# Mutating a minibinder against a threonine–tRNA ligase TGS domain

The starting design was an 84-residue helical minibinder, resting its first three helices against the TGS domain of threonine–tRNA ligase from Bdellovibrio bacteriovorus. All structures and binding effects described here came from prediction rather than measurement.

Target sequence: LMSQITIILPDNSTKVFDHEPTALEVAMSIGPRLAKETLGAKLNGSTEISDLRTVLKDQTKVALVT

Starting binder: MKKKLSKKELEEYDRNMMEMYRLVSESGGAREFMAILARLGSPFFDKAEENPEIFKKYLEKAKNAPPEERLRILEEMLKELGLR

A model of the two together, with the target as the first chain:
């Protein structure tokens, strides 16, 4: 058995981590160009932009803001 | 004036950055690496892009080091890049 955190992307694909990632880590897991360009994240359909340092919980839907 | 990287050079840099991320993450240092990047922002990316030989040197050092040393090696790279 293993503990894992699943982050949901806007196209409903997923990224799986062995810890709670920050929004920046999600961006880096996609690519370093995206990580450099990402300014924040919208979570679970919110219009509010969350800081890159925000720690994400399992099953969070993330839209990265560039 | 800053040196511009070619498309090929940027692609190599991107591959090397992803490898460094994977190496540090294997040692359990992913959160700490990301905290460093969030604090430094684009200056980190700019310095690493401008100094590919420094970045490549420390990537090779990290590849050849035990997992517990990889975060320290990252910190050494930051110092040589002038970011710490």
């Amino acid at each position: 058995l293993m503990s894992q955190i699943t982050i949901i992307l806007p196209d409903n694909s997923t990224k799986v981590f062995d810890h709670e990632p920050t929004a920046l880590e999600v961006a880096m897991s996609i690519g370093p160009r995206l990580a450099k360009e990402t300014l924040g994240a919208k979570l679970n359909g919110s219009t509010e932009i969350s800081d890159l340092r925000t720690v994400l919980k399992d099953q969070t839907k993330v839209a990265l803001v560039t | 004036m800053k040196k511009k990287l070619s498309k090929k050079e940027l692609e190599e840099y991107d591959r090397n950055m992803m490898e460094m991320y994977r190496l540090v993450s294997e040692s359990g240092g992913a959160r700490e690496f990301m905290a460093i990047l969030a604090r430094l922002g684009s200056p980190f990316f700019d310095k690493a892009e401008e100094n590919p030989e420094i970045f490549k040197k420390y990537l090779e050092k990290a590849k050849n080091a035990p997992p517990e040393e990889r975060l320290r090696i990252l910190e050494e790279m930051l110092k040589e890049l002038g970011l710490r």

On binder helix 1, D14, M17, M18 and Y21 lay along the target surface from E25 to R33. Helix 2 set M34 against target L24, E25 and M28, and A38 against target R53. From helix 3, F45 touched target M28, A35 and K36, while D46 and E49 formed salt bridges with that lysine.

Each trial mutated the best binder so far, called the parent sequence.

## Trial 1: A48V+K79R

Neither A48 in binder helix 3 nor K79 in helix 5 had steady contact with the target. Checked in silico, A48V+K79R looked like a wash, and the parent sequence stayed.

Both new side chains also remained off the interface, which may explain the indifference, although some contacts shifted elsewhere.

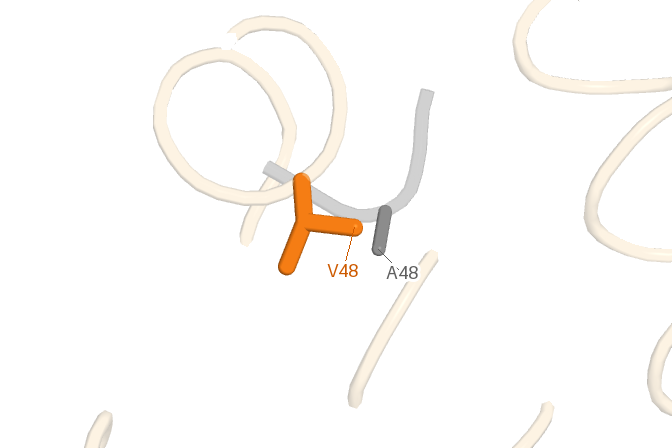
The A48V site, with the old side chain gray and the new one orange; target residues, blue in other close-ups, are too distant to appear. Throughout, dashed lines are the polar contacts of just the one model drawn; the text goes by what most predictions agree on, which may be fewer bonds.

## Trial 2: A38W+F45E

Binder A38 hydrogen-bonded through its backbone to target R53, and F45 lay against target M28, A35 and K36. Relative to the parent sequence, predicted binding deteriorated sharply with A38W+F45E.

The variant could not be placed reliably and was dropped. Putting a charge on a largely nonpolar patch was plausibly costly, though the tryptophan may have contributed.

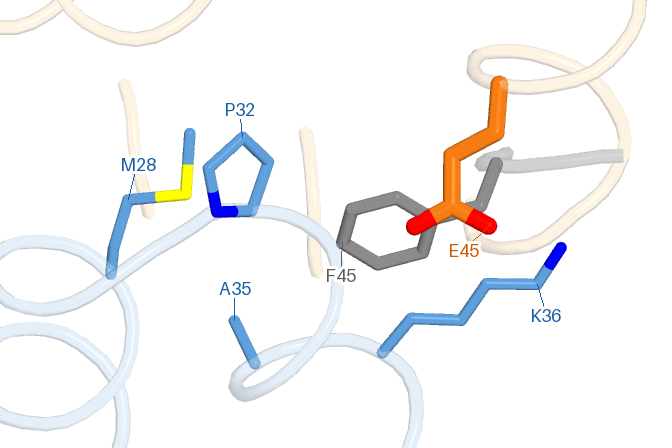
F45E beside target M28, P32, A35 and K36.

## Trial 3: D14L+A38D

Binder D14 touched target P32 and formed a salt bridge with R33, while A38 met target R53. The D14L+A38D variant was predicted to lose a great deal of affinity and was discarded.

No convincing binding mode emerged, leaving the cause unclear. An acid near the target's arginine was evidently not enough to make this pair work.

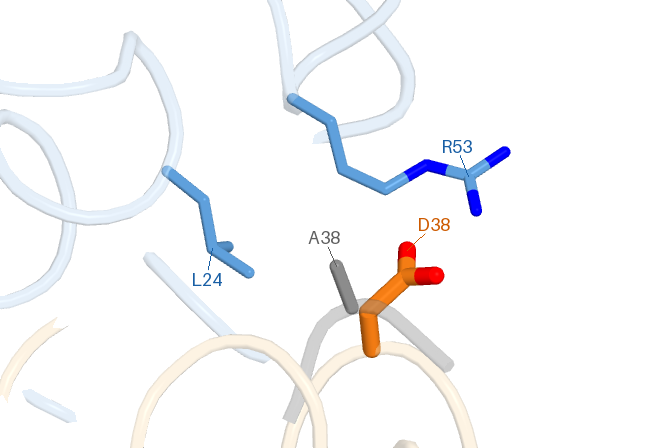
A38D with target L24 and R53.

## Trial 4: M18R+G29D

The binder was changed at M18, which touched target G31 and P32, and at G29, off the interface in helix 2. What followed for modelled binding was no net effect, so neither mutation was kept.

R18 still touched target P32, perhaps because arginine's long hydrocarbon stem can mimic methionine. Elsewhere, binder D14 lost its salt bridge to target R33, while binder L10 gained a backbone hydrogen bond to it.

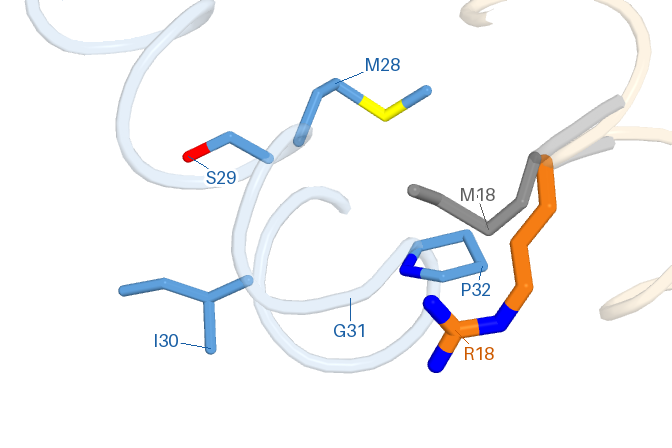
M18R alongside the target stretch from M28 to P32.

## Trial 5: L37W+E49Y

Binder L37, in helix 2, only grazed target L24 and M28, and E49 paired with target K36. Computationally, L37W+E49Y looked like a downgrade and was set aside.

Its position on the target was uncertain. Tryptophan may have crowded the interface, and tyrosine could not form a salt bridge, but the two effects were not separated.

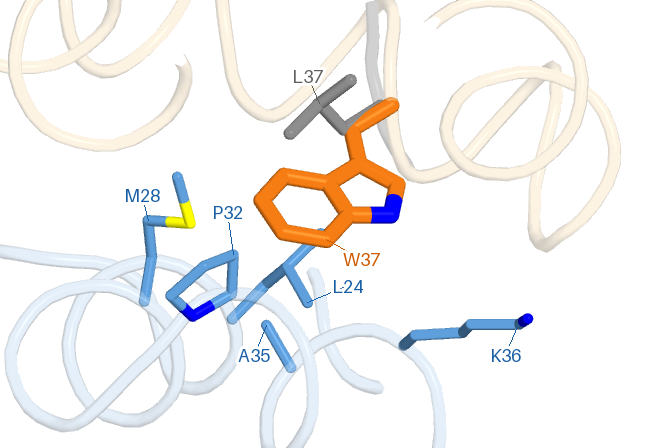
L37W near target L24, M28, P32, A35 and K36.

## Trial 6: V24M+F55L

Binder V24 in helix 1 and F55 in helix 4 made no lasting target contact. With V24M+F55L, predicted binding improved greatly, and this became the parent sequence.

The contacts did not explain the gain, since neither new residue engaged the target. Better packing within the binder is one possibility, with either mutation or both responsible.

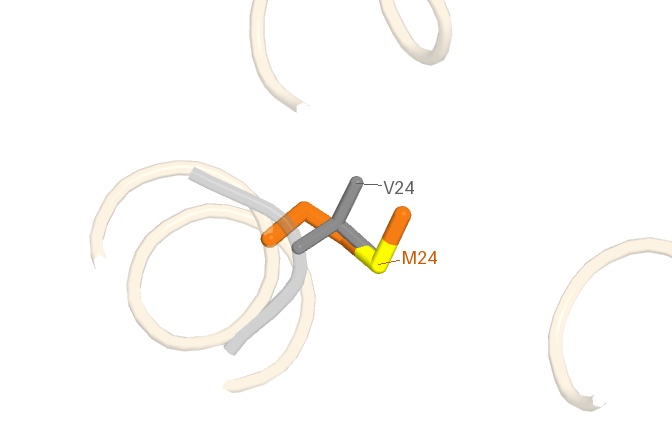
V24M, with no target residue close enough to draw.

## Trial 7: L10E+M20F

In binder helix 1, L10 brushed target R33, while M20 had no steady partner on the target. The L10E+M20F variant was expected to lose affinity and was not kept.

E10 leaned on target R33 without forming a salt bridge, and binder E49 gained one to that arginine. The added contacts left the decline unexplained; either mutation might have unsettled helix 1.

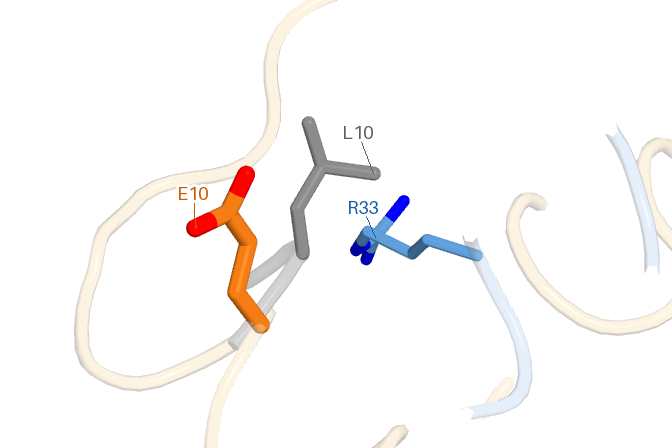
L10E next to target R33.

## Trial 8: D14Q+L37W

This trial changed binder D14, which touched target P32 and paired with R33, and binder L37, at the fringe of target L24 and M28. What followed was a severe predicted impairment, and the parent sequence stood.

There was no trustworthy pose to inspect. L37W had now appeared in two losing pairs, suggesting too much bulk there, but glutamine also removed a charge.

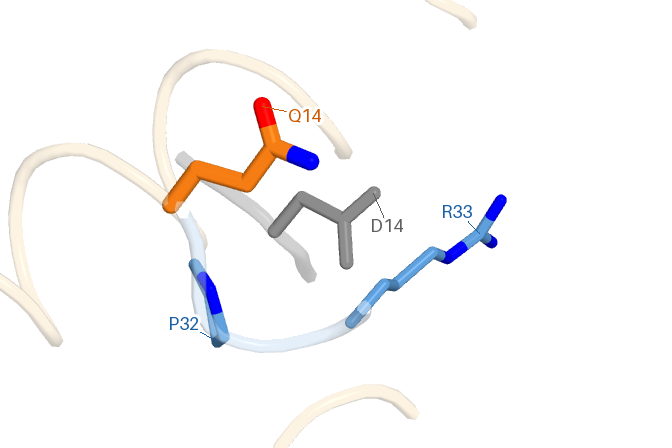
D14Q with target P32 and R33.

## Trial 9: L10K+L40A

Binder L10 lightly touched target R33, and L40 in helix 2 lay outside the interface. Checked in silico, L10K+L40A looked like a major downgrade and was rejected.

Neither new residue held a target contact. Binder F45 lost target M28, and binder D46 lost its salt bridge to target K36. Lysine may have repelled target R33, or the smaller alanine may have loosened the binder's fold.

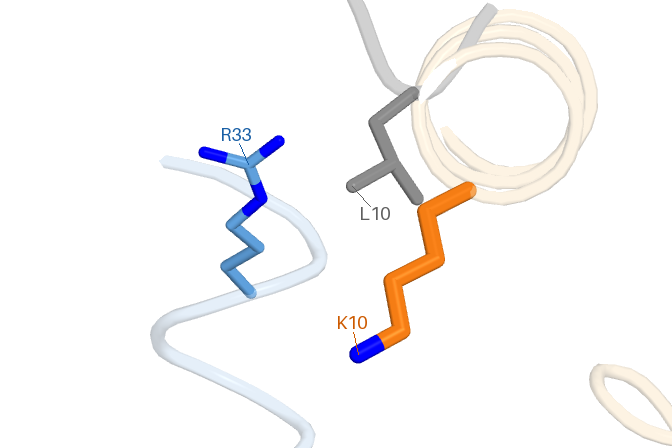
L10K and target R33.

## Trial 10: S27A+A48V

Binder S27 in helix 1 and A48 in helix 3 both lacked steady target contacts. Relative to the parent sequence, computed binding improved with S27A+A48V, and both mutations were carried forward.

The new residues stayed off the interface, while binder Y13 gained contact with target P32 and binder M17 lost target M28. Alanine's preference for helices may have helped. A48V had been in a neutral pair earlier, but with a different partner and parent sequence, so the credit remained shared.

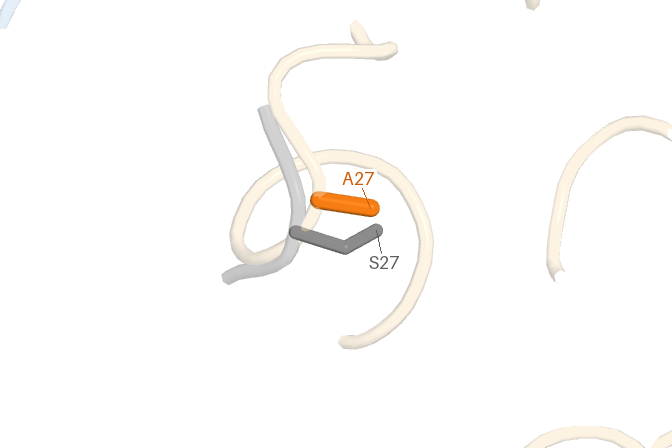
S27A, with no target residue within drawing distance.

## Trial 11: M34H+D46E

Binder M34 nestled against target L24, E25 and M28, and D46 formed a salt bridge with target K36. The M34H+D46E variant lost predicted affinity and went no further.

H34 kept the same neighbours, but E46 only skimmed target K36. The more polar histidine may have suited that patch less well, or the longer acid may have misplaced its charge.

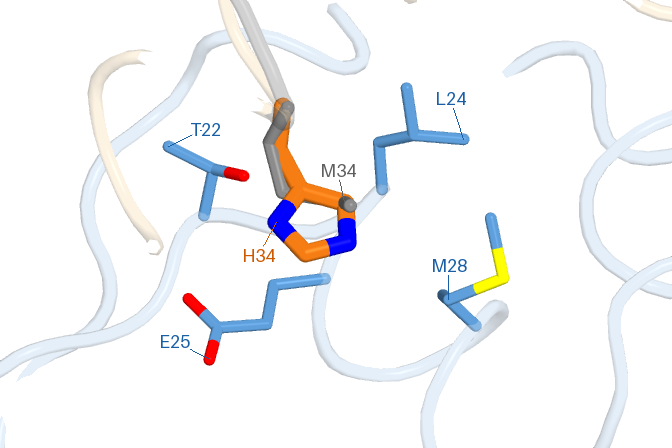
M34H among target T22, L24, E25 and M28.

## Trial 12: D14M+A38Y

The binder was changed at D14, partner to target P32 and R33, and at A38, whose backbone bonded to target R53. What followed for predicted binding was a slight enhancement, making D14M+A38Y part of the parent sequence.

M14 kept contact with target P32 but gave up the salt bridge. Y38 lay against target L52 and R53 and hydrogen-bonded to the arginine. Binder M17 and L37 settled onto target M28, and binder F45 reached target P32. Broader packing may have just outweighed the lost charge pairs, including binder E49 with target K36.

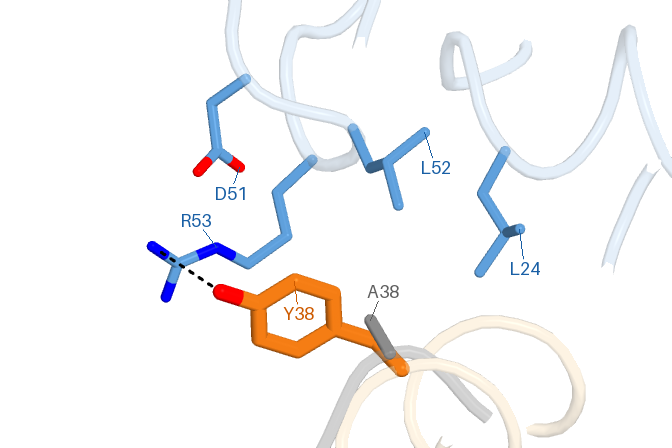
A38Y with target L24, D51, L52 and R53.

## Trial 13: M17Y+M18Y

Binder M17 and M18 both touched target M28 and P32, with M18 also covering target S29 and G31. In silico, M17Y+M18Y looked like a steep downgrade and was dropped.

The binder found no dependable placement. Rigid rings probably fitted this close-packed stretch less well than flexible methionines, although either tyrosine alone might have been responsible.

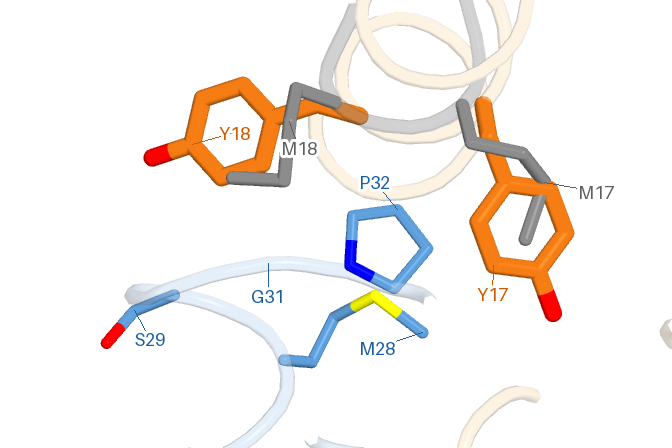
M17Y+M18Y facing target M28, S29, G31 and P32.

## Trial 14: L10W+Y21R

Binder L10 now rested on target R33, while Y21 hydrogen-bonded to target E25 and lay over E25, M28 and S29. With L10W+Y21R, modelled binding deteriorated greatly, so the parent sequence stayed.

R21 formed a salt bridge with target E25 and still touched M28 and S29. However, W10 made no steady contact, binder M18 lost target G31 and P32, and binder L37 lost target M28. The new charge pairing apparently could not repay the lost packing.

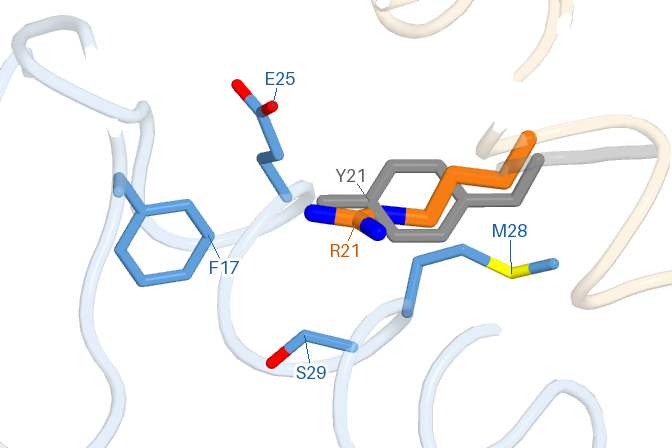
Y21R with target F17, E25, M28 and S29.

## Trial 15: L10Y+M34N

Binder L10 touched target R33, and M34 covered target L24, E25 and M28. The L10Y+M34N variant was predicted to lose much of its affinity and was discarded.

Its pose was unreliable. Short, polar asparagine seemed a poor match for the target's leucine and methionine, though the tyrosine could also have hurt.

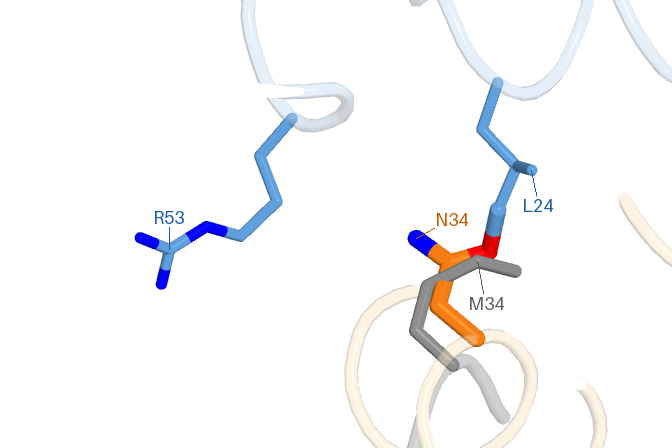
M34N with target L24 and R53, the old binder laid onto the new pose.

## Trial 16: Y21V+Y38Q

This pair replaced binder Y21 and Y38, which hydrogen-bonded to target E25 and R53 respectively. What followed was a large computed impairment, and both tyrosines were retained.

No well-defined complex emerged. Each tyrosine had combined a broad packing surface with a hydrogen bond, so losing either could have mattered.

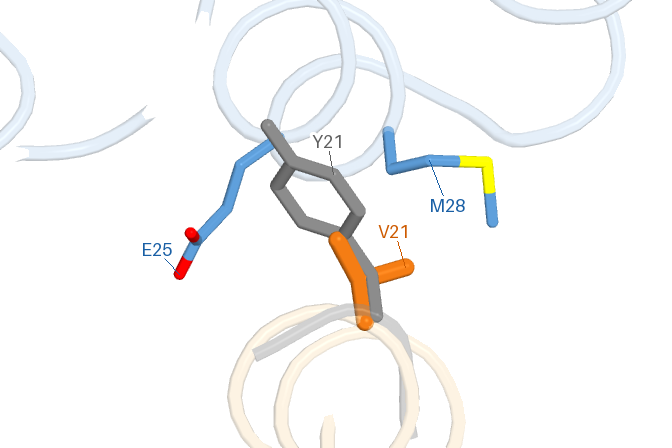
Y21V with target E25 and M28, the old binder overlaid on the new pose.

## What this target wants from a binder

The best design carried D14M+V24M+S27A+A38Y+A48V+F55L. It had a confidently modelled interface and was predicted to bind far better than the start.

Final binder: MKKKLSKKELEEYMRNMMEMYRLMSEAGGAREFMAILYRLGSPFFDKVEENPEILKKYLEKAKNAPPEERLRILEEMLKELGLR

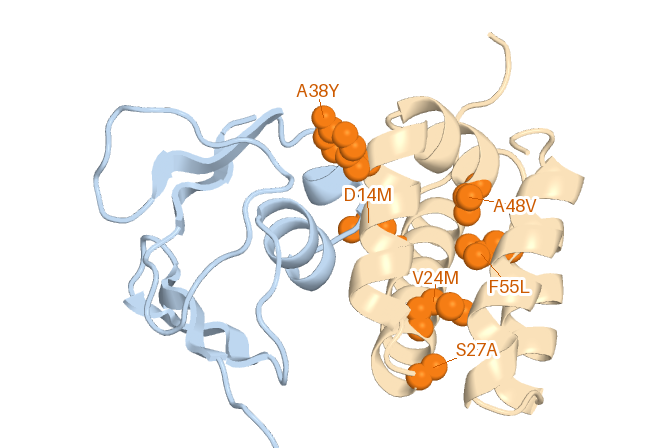
The final complex, with the target pale blue, the binder pale orange and side chains that differ from the start as orange spheres.

The predictions favored a mostly nonpolar face over target L24, M28 and P32. Flexible methionines at binder positions 14, 17, 18 and 34 supplied much of it, supported by Y13, L37 and F45, although arginine at 18 was tolerated in one pair. Tyrosines at 21 and 38 added both packing and hydrogen bonds to target E25 and R53. At the edge, binder L10 rested on target R33, and acids at 46 and 49 paired with target K36 and R33.

Positions away from the interface deserved attention too, since the clearest predicted gains came from V24M+F55L and S27A+A48V.

Because mutations came in pairs, the warnings are tentative. The predictions disfavored designs with a charge at binder position 45, polar residues at 34, tryptophan at 37, tyrosines at both 17 and 18, or replacements for L10 or Y21. They favored keeping the close packing around target M28 and P32, even when the alternative offered a new salt bridge.